Biochemist: The target is dihydroneopterin aldolase from Succinimonas, possibly just one domain of it: MTADMKAETAAESRADLGLAAEPDAVIIRDLTLNCILGILPEERVNPQRVICSAELYTDLSRALTHDDIAETMNYARAAEIISAVAGAQKAGTAEYLTGRIIAALREEFGARLQGIQLEIRKPDILPGTTVAGVRVKRMFRGGND

The starting minibinder is: MKEYYRMLAKIAFQVNQYINEIQEYAKDKEKKKEVIDEMFKVWEMIGEARDAIAEGKSEEEVKKMYEEVKKGFEEVSKMYEELLAESQ

The two are predicted to dock like this:
């Protein structure tokens, strides 16, 4: 029971770290966005339907044992931020829109956001039921970047 | 200024939800397009306000921009309600 007690507690809440455990996450799945996205002339003036899913990586170990909203991450606020960026950005590419959303979420949640997986799908871009999109995963370093 | 970012984001989310509902339930294609076009003007105003915050504009200027966003949001909310009432 030494100065490593906090490190052991963090390792215990992620008990599978040495076994490639997945981080805890707050999830937004299939948020439908209406935004200008793309470089084609018609895309610059006609909003298209875009489906956004996000996994916000954060330590939920205390939230699993304490019923306190301060121990979790506000997914409603995250959805609000995603909507604001998508509506305003008028991005040429899904990759750029993804980057702008990630930046805005990092600014809002700060160090509590340990990483993010974001998926932007354009379900109406190809004929039939074919869907195209991008998925980006980023894990953030604590204040040593 | 973080409070203004959050208030603008709430409006943006609600506008996005209005558009989702209009796309699914509204039957008048010409009116649907007209209302959605007005909603995008509110989003442009939100973007301008967000840019002003990022550029370090005064709280007084940001507050004025936010009040214009609120006014536009109230107008499109009424248009949304009228459009869906007509789609019964």
């Amino acid at each position: 029971m030494t100065a490593d007690m906090k490190a052991e507690t963090a390792a215990e809440s992620r008990a599978d770290l040495g076994l490639a455990a997945e981080p805890d996450a707050v999830i937004i799945r299939d948020l439908t966005l209406n935004c200008i996205l793309g470089i084609l002339p018609e895309e610059r003036v006609n909003p298209q339907r875009v489906i956004c899913s996000a996994e916000l990586y954060t330590d939920l170990s205390r939230a699993l044992t304490h019923d306190d909203i301060a121990e979790t991450m506000n997914y409603a606020r995250a959805a609000e931020i995603i909507s604001a960026v998508a509506g305003a950005q008028k991005a040429g590419t899904a990759e750029y829109l993804t980057g702008r959303i990630i930046a805005a979420l990092r600014e809002e949640f700060g160090a509590r956001l340990q990483g993010i997986q974001l998926e932007i799908r354009k379900p109406d871009i190809l004929p039939g039921t074919t869907v195209a999109g991008v998925r980006v995963k980023r894990m953030f370093r604590g204040g040593n970047d | 200024m973080k409070e203004y970012y959050r208030m603008l984001a709430k409006i943006a989310f609600q506008v996005n939800q209005y558009i989702n509902e209009i796309q699914e339930y509204a039957k008048d294609k010409e009116k649907k397009k007209e209302v959605i076009d007005e909603m995008f003007k509110v989003w442009e105003m939100i973007g301008e306000a967000r840019d002003a915050i990022a550029e370090g504009k005064s709280e007084e200027e940001v507050k004025k921009m936010y009040e214009e966003v609120k006014k536009g949001f109230e107008e499109v909310s009424k248009m949304y309600e009228e459009l869906l009432a007509e789609s019964q």

Where does it sit?

Structural biologist: Its first helix lies along the target's helical stretch from Arg77 to Ala84, reaching Glu108 at one end and the strand around Thr32 and Asn34 at the other. Its second helix meets the target's Cys35, Pro47, Gly87 and Lys90. All structures and binding verdicts here are computed, with no experiment behind them.

Biochemist: Substitutions are in the binder, and the reference is always the best design so far. With lysine 10 to glutamine and phenylalanine 40 to asparagine, is binding tightened or loosened?

Structural biologist: Loosened, by the look of the prediction. Gln10 still touches the target's Glu80 but cannot keep the salt bridge. Phe40 covers the target's Cys35 and Pro47, whereas small, polar Asn40 only grazes Pro47. Either loss could be responsible.

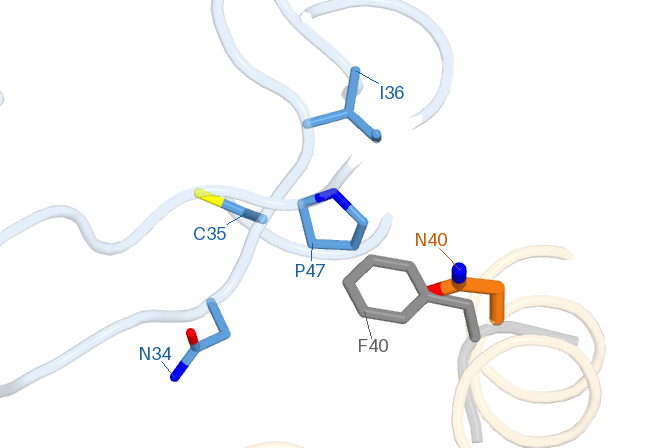
Phenylalanine 40 to asparagine near the target's Cys35 and Pro47, with the old side chain gray, the new one orange and target residues blue. Throughout, dashed lines are the polar contacts of just the one model drawn; the description keeps to bonds found in a majority of the models.

Biochemist: Does phenylalanine 13 to arginine, with glutamine 23 to asparagine, bind less or more avidly?

Structural biologist: Far less avidly, as modelled. Arg13 meets the same target residues as the ring, Ala79, Glu80 and Ser83, but the binder's Lys10 loses its salt bridge to Glu80. Asn23 gains a hydrogen bond to the target's Asn34, so I suspect the cost lies in replacing a flat, nonpolar face with a flexible, charged chain.

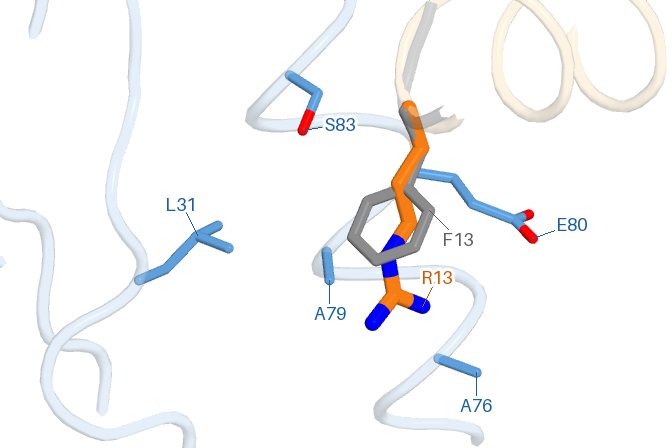
Phenylalanine 13 to arginine beside the target's Ala79, Glu80 and Ser83.

Biochemist: Is binding diminished by arginine 6 to serine?

Structural biologist: Yes, the prediction has it diminished. Arg6 lies against the like-charged Arg77 of the target, but also forms a salt bridge with Glu108. Ser6 hydrogen-bonds to Arg77 and no longer reaches Glu108, and the binder's Lys2 lets go of Glu108 too. That loss apparently outweighs any relief from repulsion.

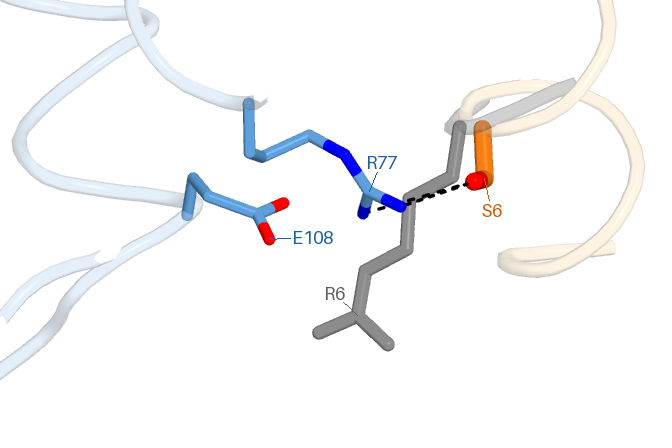
Arginine 6 to serine, with the target's Arg77 and Glu108.

Biochemist: If I introduce alanine 12 to glutamate and glutamine 17 to leucine, does binding go down?

Structural biologist: Yes, predicted binding drops sharply, and the variant cannot be placed reliably. In the reference, Gln17 only brushes the target's Leu31, while Ala12 nestles against Ala84. A longer, charged side chain probably fits badly there, though the pair leaves that unproven.

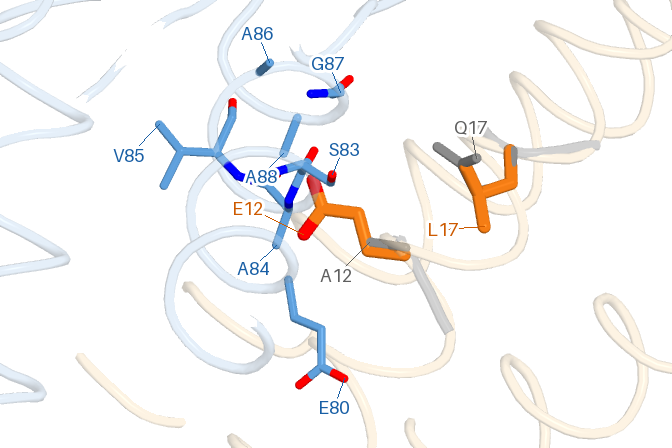
Alanine 12 to glutamate and glutamine 17 to leucine, laid onto the reference pose, with the target's Ser83, Ala84 and Gly87.

Biochemist: If we change asparagine 16 to isoleucine, do we lose affinity?

Structural biologist: Yes, predicted affinity falls steeply, leaving no trustworthy pose. Asn16 hydrogen-bonds to the target backbone at Thr32 and Asn34, and to the Asn34 side chain. Isoleucine's side chain can neither donate nor accept such bonds, so this amide looks like an anchor on the strand.

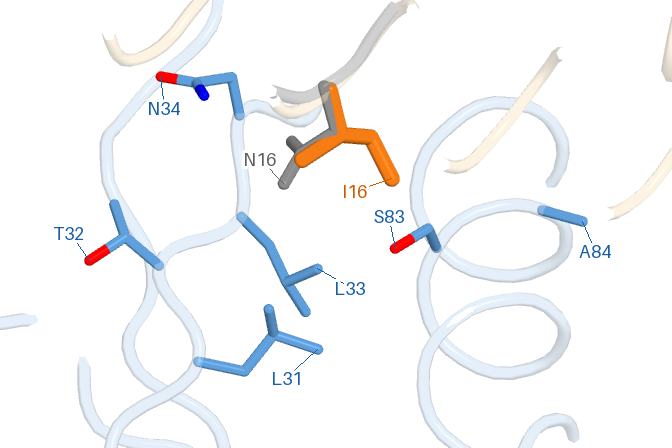
Asparagine 16 to isoleucine, laid onto the reference pose, beside the target's Thr32, Leu33 and Asn34.

Biochemist: Would lysine 2 to tyrosine, with alanine 12 to glutamate, leave binding unaffected?

Structural biologist: No, computed binding drops heavily, again without a dependable pose. Lys2's hydrogen bond to the target's Glu108 backbone may matter, but Glu12 has now fared badly with different partners, making it the likelier cause.

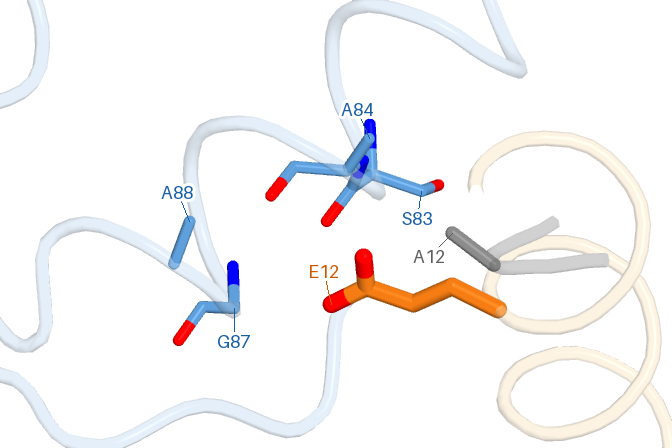
Alanine 12 to glutamate near the target's Ser83, Ala84 and Gly87.

Biochemist: Do arginine 6 to histidine and glutamate 44 to aspartate tighten or loosen binding?

Structural biologist: They tighten it in the prediction, and this becomes the reference. His6 touches and hydrogen-bonds to both Arg77 and Glu108 of the target. Imidazole can donate and accept, and is usually neutral, so it plausibly suits these opposite charges. The shorter Asp44 keeps the salt bridge to the target's Lys90, and the binder's Arg50 now meets Ala84. Neither substitution can be credited alone.

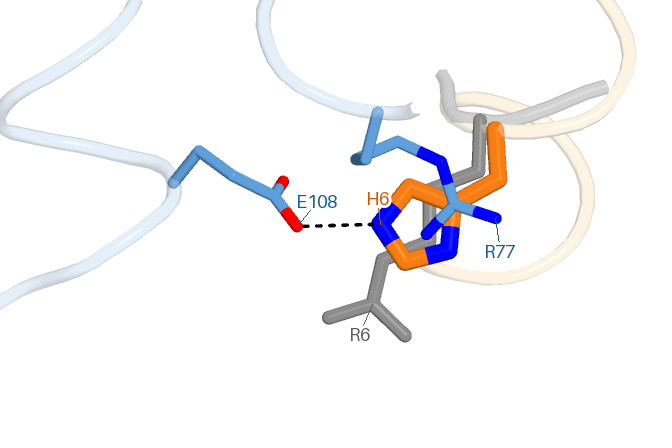
Arginine 6 to histidine, with the target's Arg77 and Glu108.

Biochemist: With glutamate 21 to serine and arginine 50 to methionine, is binding less or more avid?

Structural biologist: More avid, as computed, so both carry forward. Position 21 has no lasting target contact before or after. Met50 rests against the target's Ala84 as Arg50 does, and the binder's Tyr5 gains contact with Ile81. An uncharged side chain may suit that nonpolar patch better, though Ser21 could contribute indirectly.

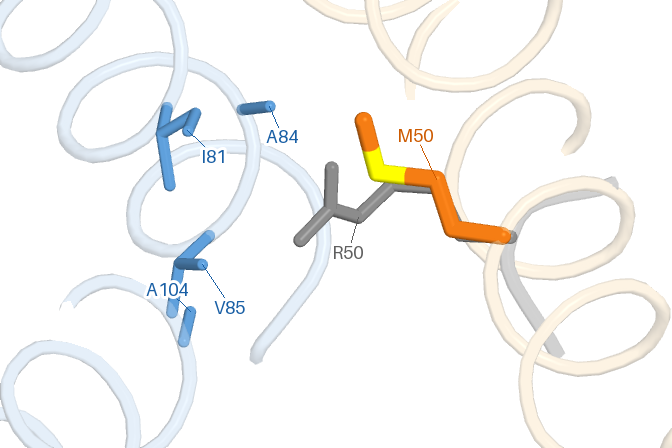
Arginine 50 to methionine near the target's Ile81 and Ala84.

Biochemist: Is binding diminished in the alanine 12 to tyrosine variant?

Structural biologist: Yes, greatly, according to the prediction. Tyr12 spreads beyond the target's Ala84 to Ser83 and Gly87, but the binder's Lys2, Ala9 and Phe13 lose their contacts with Glu108, Ile81 and Ser83, respectively. The bulk seems to wedge the helices apart.

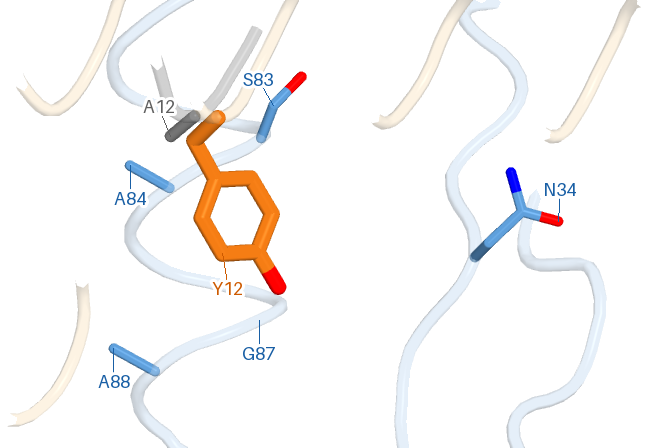
Alanine 12 to tyrosine beside the target's Ser83, Ala84 and Gly87.

Biochemist: If I introduce tyrosine 5 to isoleucine and histidine 6 to leucine, does binding go down?

Structural biologist: Yes, it is predicted to drop a long way. Ile5 loses the tyrosine's contact with the target's Ile81. Leu6 still touches Arg77, but cannot hydrogen-bond to it or Glu108, and the binder's Lys2 loses its bond to Glu108. As with Ser6, letting go of Glu108 may be the problem.

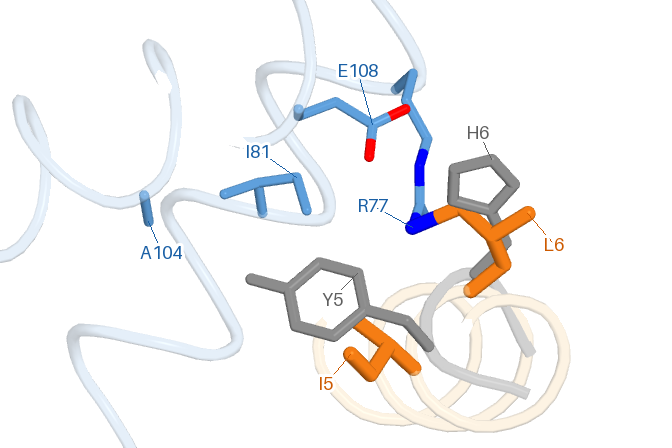
Histidine 6 to leucine and tyrosine 5 to isoleucine, with the target's Arg77, Ile81 and Glu108.

Biochemist: With lysine 10 to isoleucine and asparagine 16 to arginine, do we lose affinity?

Structural biologist: Yes, expected affinity falls severely, and no convincing pose emerges. Isoleucine cannot form Lys10's salt bridge to the target's Glu80. Arginine can donate hydrogen bonds, but is probably too long to reproduce Asn16's bonds with Thr32 and Asn34. Both may hurt.

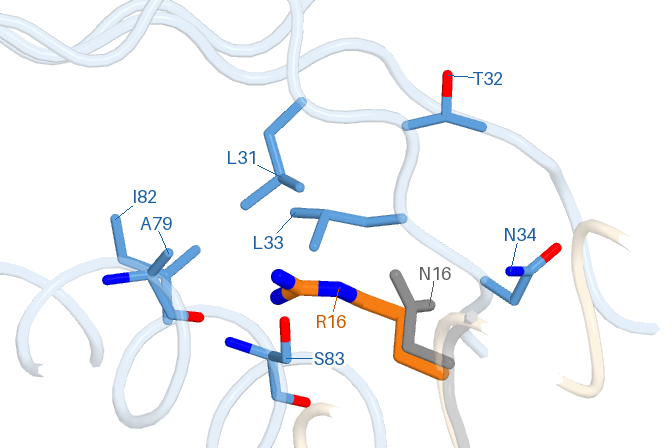
Asparagine 16 to arginine, laid onto the reference pose, near the target's Thr32, Leu33 and Asn34.

Biochemist: Is it true that alanine 12 to threonine and phenylalanine 13 to leucine leave binding unaffected?

Structural biologist: No, modelled binding is far weaker. Leu13 retains the ring's neighbours, and Thr12 touches the target's Ser83 as well as Ala84. Yet the binder's Tyr5 and Ala9 come off Ile81, and Lys2 off Glu108. That resembles Tyr12, suggesting even threonine is too large, although Leu13 may share the blame.

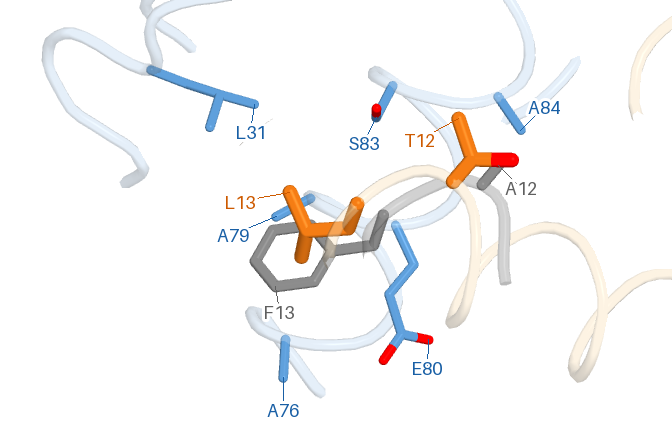
Phenylalanine 13 to leucine and alanine 12 to threonine, with the target's Ala79, Glu80, Ser83 and Ala84.

Biochemist: Does tryptophan 43 to phenylalanine tighten or loosen binding?

Structural biologist: It tightens predicted binding and joins the reference. Trp43 touches the target's Asn34 and Gly87, while Phe43 keeps only Gly87. The contacts do not explain the gain; perhaps the smaller ring fits more comfortably over the glycine.

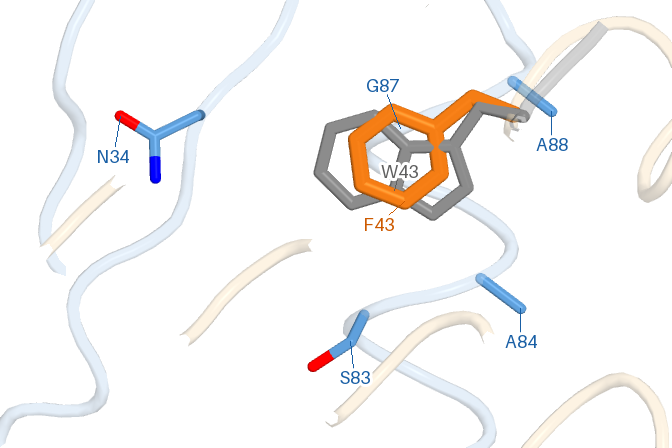
Tryptophan 43 to phenylalanine near the target's Asn34 and Gly87.

Biochemist: Does lysine 2 to arginine, with isoleucine 36 to methionine, bind less or more avidly?

Structural biologist: About equally, as modelled, so the reference stands. Arg2 only skims the target's Glu108, losing the backbone hydrogen bond, while Met36 settles against Pro47, which Ile36 hardly reaches. The effects may cancel, or both may be minor.

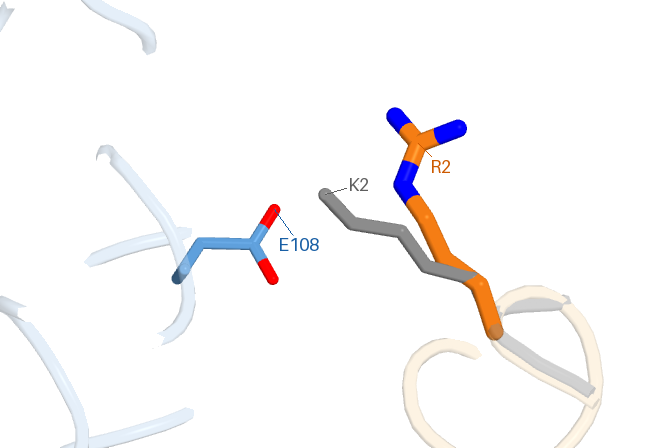
Lysine 2 to arginine beside the target's Glu108.

Biochemist: Is binding diminished by phenylalanine 13 to proline and phenylalanine 43 to leucine?

Structural biologist: Yes, drastically in the prediction, which finds no reliable pose. The rings against the target's Ala79, Glu80 and Ser83 and over Gly87 are both gone. Proline also lacks the backbone NH that a helix needs, so it may distort the main binding helix. Leu43's share is unknown.

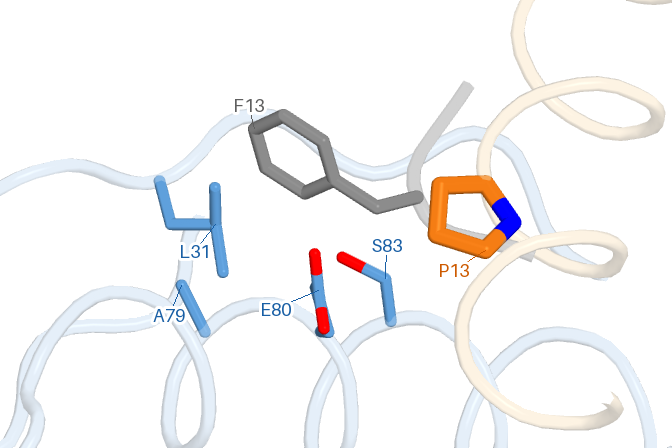
Phenylalanine 13 to proline, with the target's Ala79, Glu80 and Ser83.

Biochemist: If I introduce tyrosine 5 to arginine and isoleucine 36 to valine, does binding go down?

Structural biologist: No, predicted binding holds about steady, and neither is kept. Arg5 trades contact with the target's Ile81 for a salt bridge to Glu108, while the binder's Met50 slips off Ala84. Val36, like isoleucine, scarcely meets Pro47. The new charge pair may offset the lost nonpolar contacts.

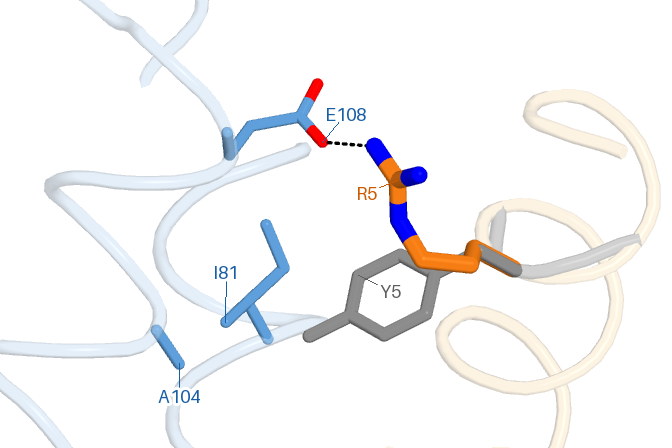
Tyrosine 5 to arginine, with the target's Ile81 and Glu108.

Biochemist: With phenylalanine 43 to tyrosine and methionine 50 to leucine, do we lose affinity?

Structural biologist: No, computed affinity is roughly kept, and the reference is unchanged. Tyr43 covers the target's Gly87 as phenylalanine does, its hydroxyl adding no evident bond. Leu50 makes only glancing contact with Ala84, suggesting that methionine's closer contact is dispensable.

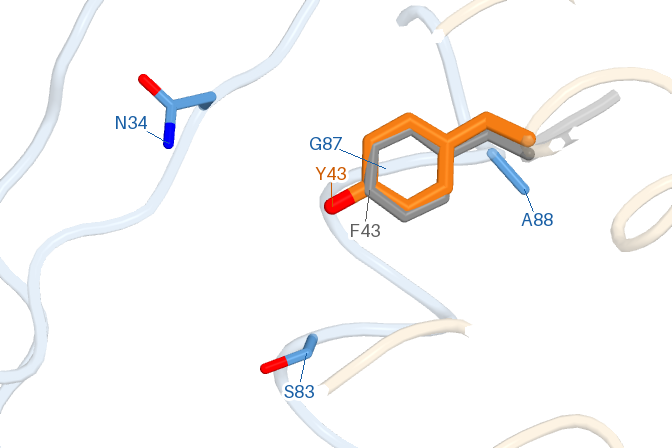
Phenylalanine 43 to tyrosine near the target's Asn34 and Gly87.

Biochemist: Which design comes out best overall?

Structural biologist: The one carrying His6, Ser21, Phe43, Asp44 and Met50. It has a confidently modelled interface and is predicted to bind far better than the start: MKEYYHMLAKIAFQVNQYINSIQEYAKDKEKKKEVIDEMFKVFDMIGEAMDAIAEGKSEEEVKKMYEEVKKGFEEVSKMYEELLAESQ

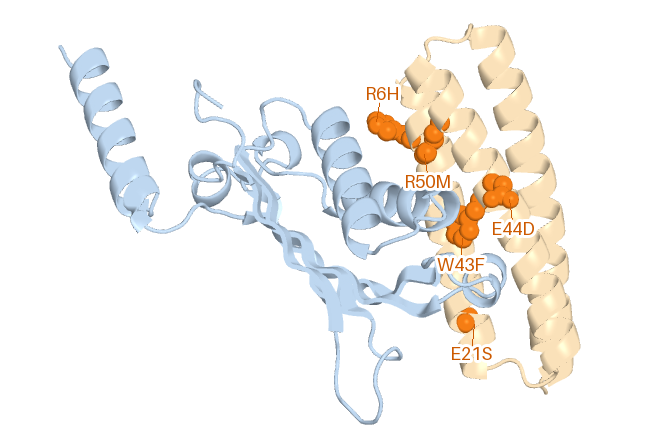
The final complex, with the target pale blue, the binder pale orange and side chains differing from the start as orange spheres.

Biochemist: So what does this target want from a binder?

Structural biologist: The predictions favor a close-lying first helix, with tiny Ala12 against the target's Ala84 and Asn16 bonding to the strand at Thr32 and Asn34, alongside Asn20, which is never varied. They favor a phenylalanine ring at the target's Ala79, Glu80 and Ser83, as Phe13 provides, and a residue like His6 bridging Arg77 and Glu108. Lys10 beside Glu80 also looks worth keeping, though the evidence for Lys10, Phe13 and His6 comes from paired substitutions.

On the second helix, they favor Phe40 over the target's Cys35 and Pro47, phenylalanine or tyrosine rather than tryptophan at 43, an acid at 44 facing Lys90, and probably a nonpolar residue at 50. Binder positions 2, 5 and 36 allow some latitude. They disfavor anything larger than alanine at 12, losing the amide at 16, a position 6 that abandons Glu108, and probably proline within the first helix.